The target was a bacterial nucleotidyltransferase domain-containing protein.

Target sequence: MEREEVIREACGVIRRHLPATEFKVFLFGSWAKHTAEPASDIDLAVLGPKALDDMLLLRLQEEIAAIPTLRRIDVVDLHRTDERFRQEVLSHGQPL

Starting minibinder sequence: PSPAERGRQRREYAALKARFLALLQRFEAGGDARAIDAELADVFKELRAVARRSPDDPSLQAKVGTVLRLTPSVMGEVKSKIMQ

Here is the predicted structure of the unmutated complex.
Amino acid sequence: MEREEVIREACGVIRRHLPATEFKVFLFGSWAKHTAEPASDIDLAVLGPKALDDMLLLRLQEEIAAIPTLRRIDVVDLHRTDERFRQEVLSHGQPL
Amino acid sequence: PSPAERGRQRREYAALKARFLALLQRFEAGGDARAIDAELADVFKELRAVARRSPDDPSLQAKVGTVLRLTPSVMGEVKSKIMQ
């Protein structure tokens, strides 16, 4: 499964739980900056009107982990990060 | 911290999250509440250690925080079951 297909599959999982009308999704980290290492994670961030329920976020992460790929895929809620990190993702992350 | 150290802490987090979720599944399936309580305490302790070792990794801090916020609540539910 190619990187782009993995990203599309992960975004699809996110959208089943978090509608695009209320939630933004970003690709960030080394993949988004074209500095990915051989063991690179796919780093995704979500931003909605408020912080996600923590159990919902964990269940979402588990559903994404079931995607048949050797790559680690991480999802973070930007409401749960510090302001500097959130602004970095909003400024330089790739909207999905 | 070096890229290798960030990688180790991220891998340790992933293992701890998997342990946490497996313990929740065992609890919901009626597993041994005393054993689950002890294992949750270990997970909580180790997650706190990952957080302390990763002050400069904001995305890992957020992920660890998610599980840390849930661990005391889940432990409370498990302890309540033990006392029944």
């Amino acid at each position: 499964m190619e990187r782009e297909e993995v990203i599309r599959e992960a975004c699809g999982v996110i959208r089943r739980h978090l509608p695009a009308t209320e939630f933004k999704v970003f690709l960030f980290g080394s993949w988004a900056k074209h500095t990915a290492e051989p063991a690179s994670d796919i780093d995704l961030a979500v931003l909605g009107p408020k912080a996600l329920d923590d159990m919902l976020l964990l269940r979402l992460q588990e559903e994404i982990a079931a995607i048949p790929t050797l790559r680690r895929i991480d999802v973070v809620d930007l409401h749960r990060t510090d302001e500097r990190f959130r602004q970095e993702v909003l400024s330089h992350g790739q909207p999905l | 911290p070096s890229p290798a150290e960030r990688g180790r802490q991220r891998r340790e987090y992933a293992a701890l999250k998997a342990r946490f979720l497996a313990l929740l599944q065992r609890f919901e399936a009626g597993g041994d509440a005393r054993a689950i309580d002890a294992e949750l305490a270990d997970v909580f302790k180790e997650l706190r250690a990952v957080a302390r070792r990763s002050p400069d990794d904001p995305s890992l801090q957020a992920k660890v925080g998610t599980v840390l916020r849930l661990t005391p609540s889940v432990m409370g539910e498990v302890k309540s079951k033990i006392m029944q």

Every structure here, and every gain, loss or tie in binding, was computed rather than measured.

## Variant 1: S59->D

We began with S59, on the binder's third helix, which rested against the target's F28. Predicted binding by the S59->D variant trailed that of the starting design. It had no reliable pose, but a charged carboxylate probably suited an aromatic neighbor poorly.

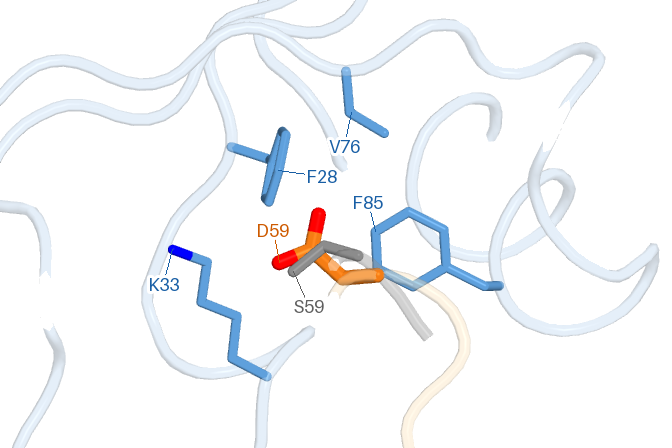
S59->D beside target F28, V76 and F85, with the old side chain gray, the new one orange and target residues blue. The close-ups each come from a single predicted structure, whose polar contacts are dashed; the discussion ignores those that don't recur across predictions.

## Variant 2: L24->S/L70->E

Binder L24, on the first helix, grazed target M55, while L70, on the third, sat against D54, M55 and L58. Together, the mutations were predicted to weaken binding greatly. No dependable pose emerged. Glutamate plausibly clashed in charge with D54 and lost leucine's hydrophobic fit, though the serine may have contributed.

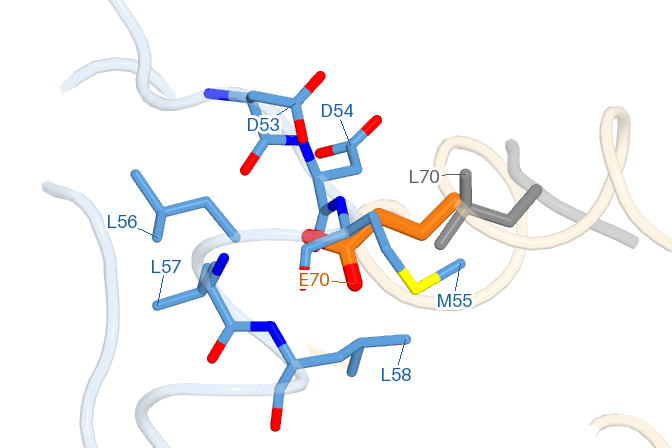
L70->E near target D54, M55 and L58, overlaid on the earlier pose.

## Variant 3: E12->R/P72->Q

Neither E12, on the binder's first helix, nor P72, on its third, touched the target consistently. This variant was expected to bind more tightly than the start, and it became the working design. The new residues made no lasting contacts either, and binder T66 lost touch with target L58, so contacts did not explain the gain. Removing a proline may have steadied the helix, or added positive charge may have suited the acidic surface.

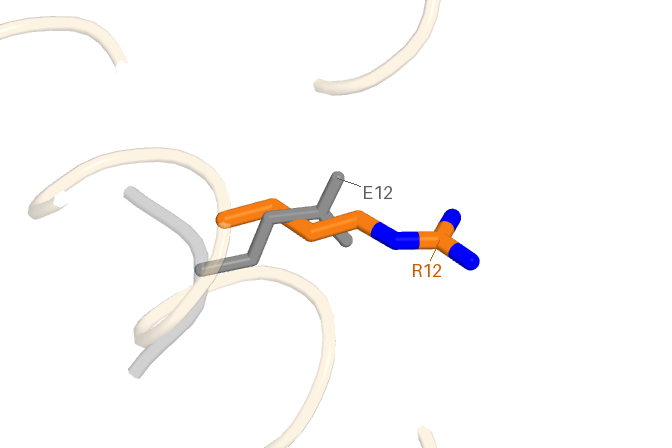
E12->R, with no target residue near enough to draw.

## Variant 4: S59->P

Binder S59 now only brushed target D74, V76 and F85. With S59->P in place, the binder appeared in the model to outbind the working design, and we kept the mutation. Proline nestled against target F28 and F85. Its nonpolar ring likely complemented those aromatics, and proline is well tolerated near the start of a helix.

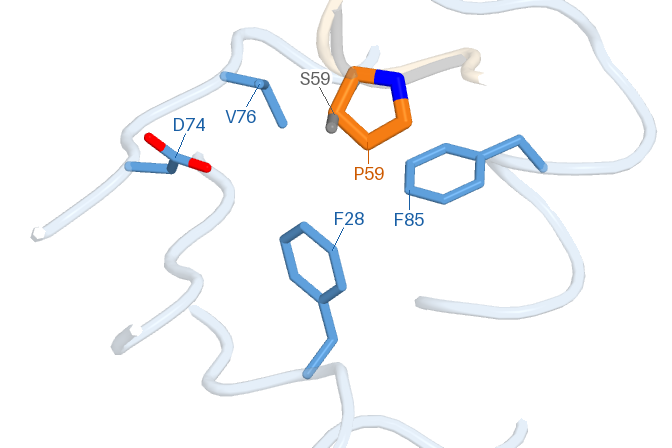
S59->P with target F28, D74, V76 and F85.

## Variant 5: T66->E/L70->P

On the binder's third helix, T66 touched target D54, and L70 touched D54, M55 and L58. Computed binding by this variant fell far below that of the working design, with no trustworthy pose. Either mutation could have been responsible: glutamate might repel D54, and a mid-helix proline breaks backbone hydrogen bonding.

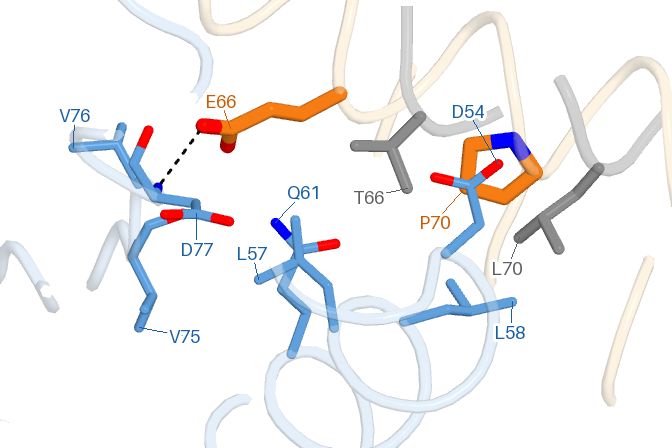
T66->E/L70->P near target D54, L57 and L58.

## Variant 6: R11->K/F20->M

On the binder's first helix, R11 had no stable contact, while F20 leaned on target L58. The pair sharply weakened predicted binding. K11 stayed clear of the target, and M20 hardly reached L58. Losing the broad aromatic ring seemed the likelier cause, although neither mutation was tried alone.

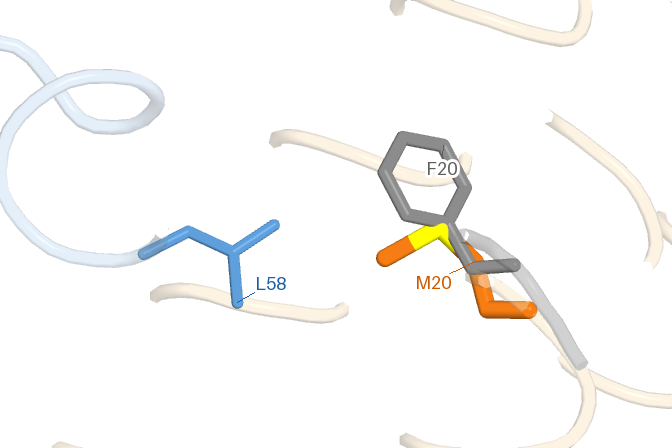
F20->M beside target L58.

## Variant 7: K17->A/L70->F

Binder K17, on the first helix, lay against target L58 and formed a salt bridge with E62, while L70 covered D54, M55 and L58. This variant was expected to bind far less tightly than the working design. Its placement was uncertain. Alanine could not keep the salt bridge, and phenylalanine may have been too bulky.

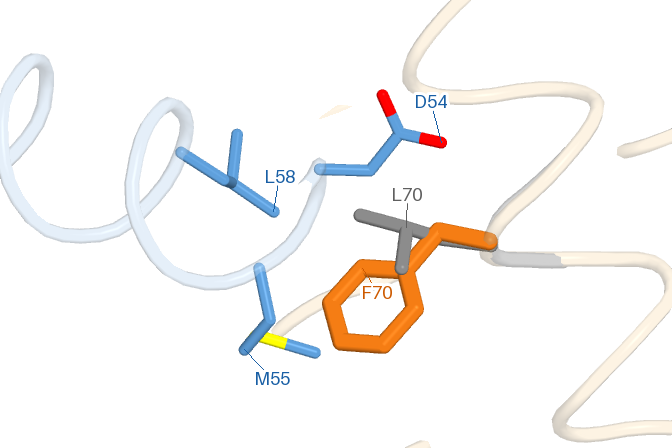
L70->F near target D54, M55 and L58, overlaid on the earlier pose.

## Variant 8: F20->R/K63->R

Binder F20 contacted target L58, and K63, on the third helix, paired with D74 and touched V76. With both replaced, the modelled binder badly underperformed the working design.

The pose shifted. R20 hydrogen-bonded to target Q61, and R63 bridged to D43 and D74. Binder Y13 gained a hydrogen bond to D74, and K17 one to the backbone of target I73. However, K17 left L58 and E62, and R10 lost its salt bridge to D74. The new polar contacts perhaps could not repay the lost hydrophobic cover on L58.

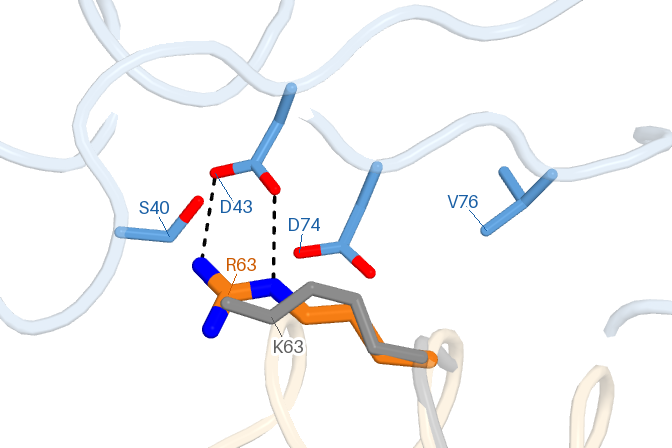
K63->R near target D43, D74 and V76, with the old binder overlaid on the new pose.

## Variant 9: R11->Q/L70->M

Binder R11 had no regular partner, and L70 lay on target D54, M55 and L58. Predicted binding by this variant lagged far behind the working design. Q11 skimmed target R72, and M70 kept leucine's neighbors. Yet binder K17, F20 and L21 all came off L58, even as T66 regained it. Flexible methionine may have seated the first helix less well, though its effect was not isolated.

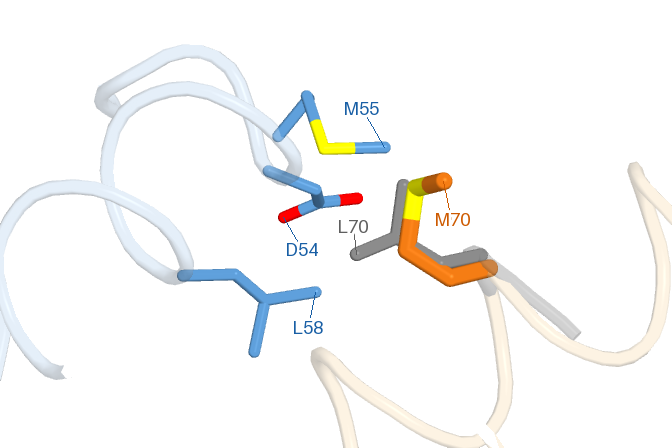
L70->M with target D54, M55 and L58.

## Variant 10: K17->R/P59->K

Binder K17 engaged target L58 and E62, and P59 rested on F28 and F85. These mutations were computed to weaken binding. R17 preserved the old contacts. K59 still touched both aromatics, reached V76 and added salt bridges to D41, D43 and D74, while binder A62 lost target R80. Those bridges may not have offset the cost of desolvating and ordering a lysine where rigid proline had been.

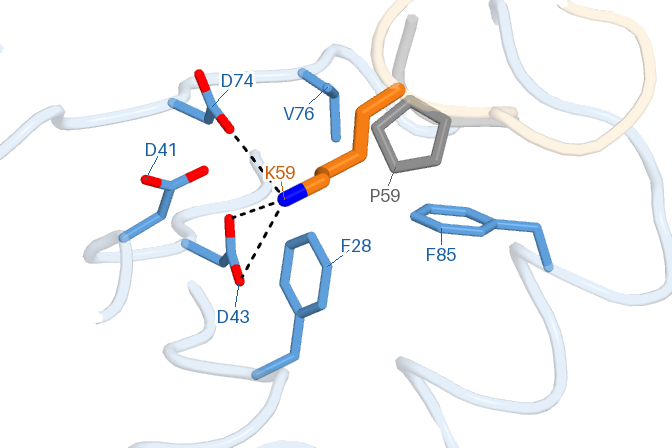
P59->K among target F28, D41, D43, D74 and F85.

## Variant 11: L24->R

Binder L24 made only glancing contact with target M55. The L24->R variant was expected to bind much less tightly than the working design. Arginine settled against M55, and binder F20 lost L58. In this pose, the new charge found no partner and apparently disturbed the neighboring hydrophobic packing.

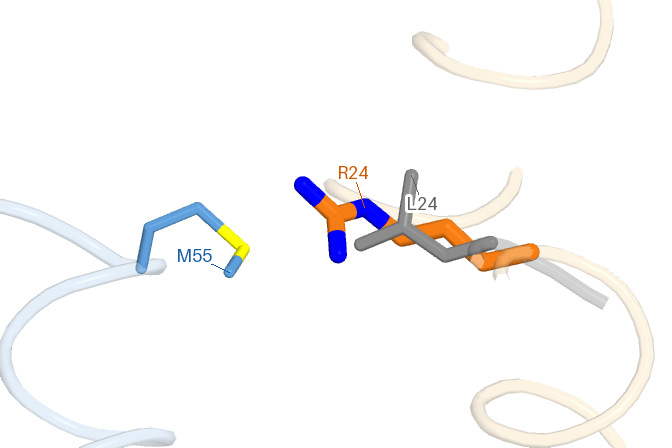
L24->R beside target M55.

## Variant 12: A62->R/L70->I

On the binder's third helix, A62 touched target R80, and L70 met D54, M55 and L58. With these mutations, the binder fell well short of the working design in predicted binding. It could not be placed reliably. Arginine might have repelled R80, and isoleucine's branching near the backbone might have spoiled the fit.

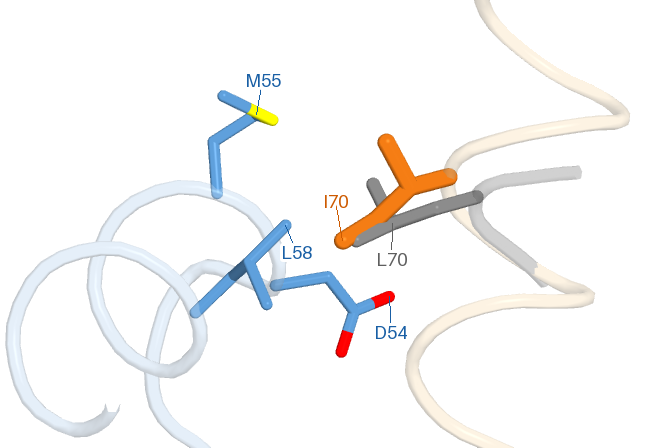
L70->I near target D54, M55 and L58.

## Variant 13: L70->Y

Here only binder L70 changed, at its site against target D54, M55 and L58. Modelled binding by the L70->Y variant was far weaker than that of the working design, and no convincing pose appeared. This mutation alone was enough, suggesting that the site fitted leucine closely and had little room for a large ring.

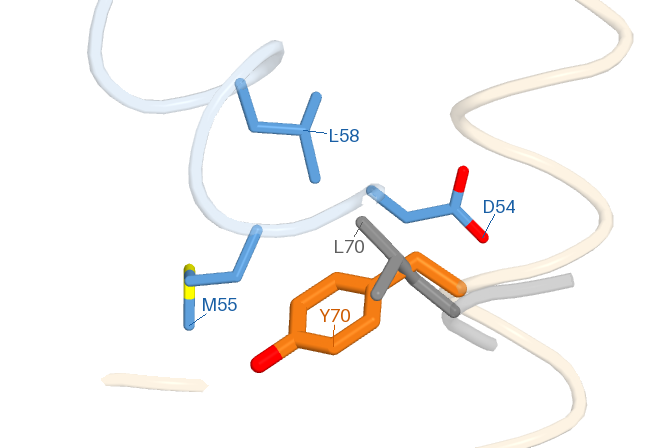
L70->Y near target D54, M55 and L58.

## Variant 14: R10->Y/F20->R

On the binder's first helix, R10 formed a salt bridge with target D74, and F20 covered L58. Replacing both cut predicted binding severely and left the pose unresolved. Giving up a charge pair and a hydrophobic contact together was probably too costly.

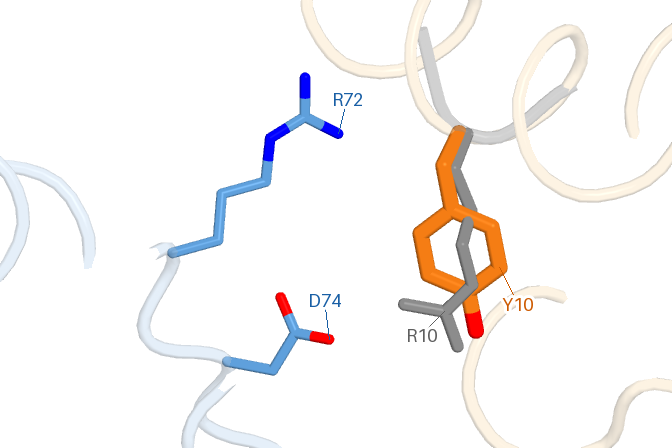
R10->Y near target R72 and D74, overlaid on the earlier pose.

## Variant 15: R10->E/L24->K

Binder R10 paired with target D74, while L24 just reached M55. This variant was expected to bind far more weakly than the working design. E10 bridged to target R72 but sat near the like-charged D74. K24 lay on M55, and binder F20 again lost L58, as with arginine at 24. Both the repulsion and the lost packing may have mattered.

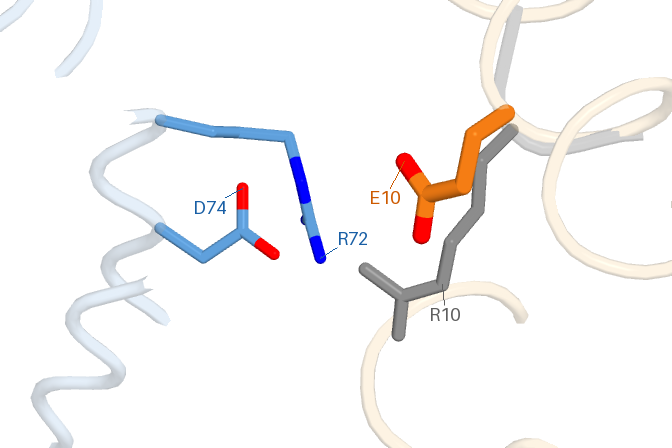
R10->E with target R72 and D74.

## Variant 16: S73->L

Binder S73, on the third helix, had no persistent target contact. With S73->L in place, the binder roughly matched the working design in predicted binding, and the mutation was not kept. Leucine made no lasting contact either, presumably leaving it little to contribute in this pose.

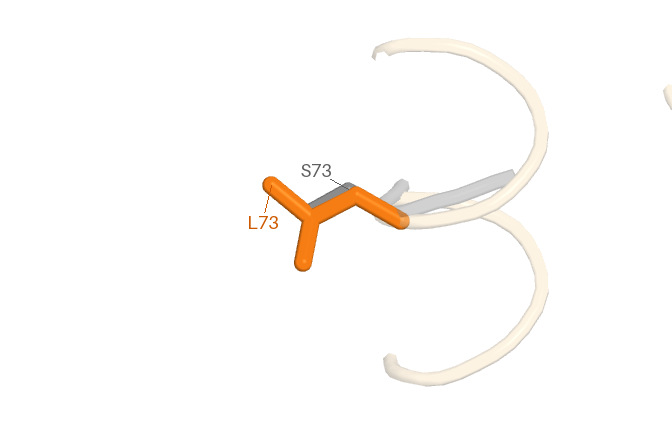
S73->L, with no target residue near enough to draw.

## Variant 17: L24->R/S73->L

This variant combined two earlier mutations, at binder L24, which grazed target M55, and S73, which lacked a partner. Its predicted binding far surpassed that of the working design, which it replaced.

The pose shifted. R24 lay along target L58 and formed a salt bridge with E62, while L73 packed against D54 and M55. Binder Y13 gained packing and a hydrogen bond with D74, which R10 released. K17 traded L58 and E62 for a hydrogen bond to Q61.

Alone, the arginine had been very damaging and the leucine neutral, so the predicted gain needed both. Leucine probably took over M55 as arginine moved to an acidic partner. Unlike in variant 8's shifted pose, F20 still covered L58.

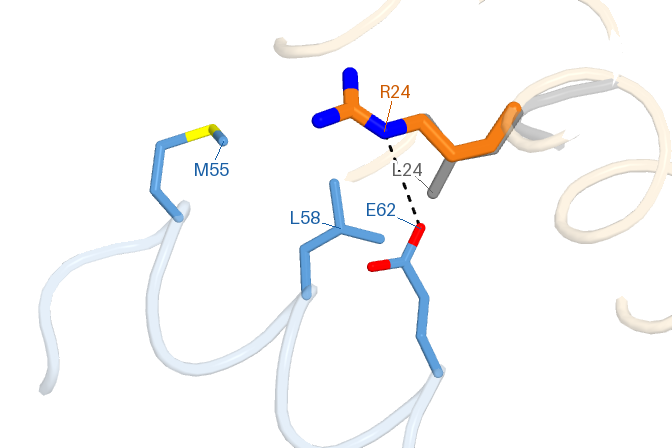
L24->R with target M55, L58 and E62, with the old binder overlaid on the new pose.

## What the target favored

The best design carried E12->R/L24->R/S59->P/P72->Q/S73->L and was predicted to bind far better than the start, with a confidently modelled interface.

Final sequence: PSPAERGRQRRRYAALKARFLALRQRFEAGGDARAIDAELADVFKELRAVARRSPDDPPLQAKVGTVLRLTQLVMGEVKSKIMQ

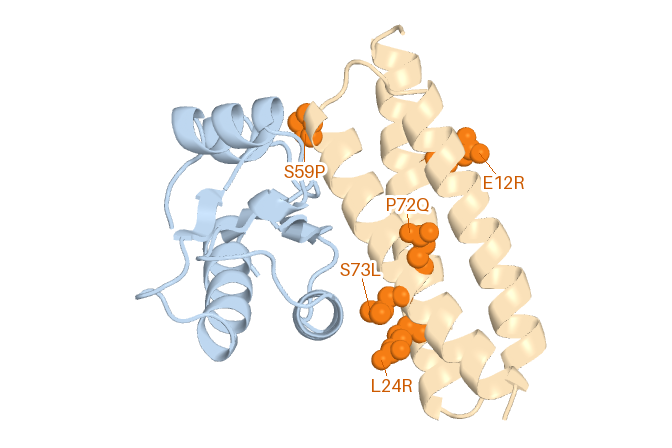
The final complex, with the target pale blue, the binder pale orange and mutated side chains as orange spheres.

The predictions favored nonpolar cover on two target patches. Around M55 and L58, the binder used aromatic F20 and leucines at 70 and 73. Against F28 and F85, it used compact P59, with A62 also touching F85.

They also favored positive side chains facing the target's acids: binder K63 at D41, D43 and D74, K17 at D74, R69 at D54, and R24 at E62, the last only alongside L73. Binder Y13 and K17 supplied hydrogen bonds to target D74 and Q61, respectively.

The predictions argued against charge at binder position 59, acids facing target D54 or D74, and replacing F20 or L70, although much of that evidence came from paired mutations. Extra salt bridges did not guarantee better predicted binding, and every variant seen to pull F20 off target L58 fared much worse.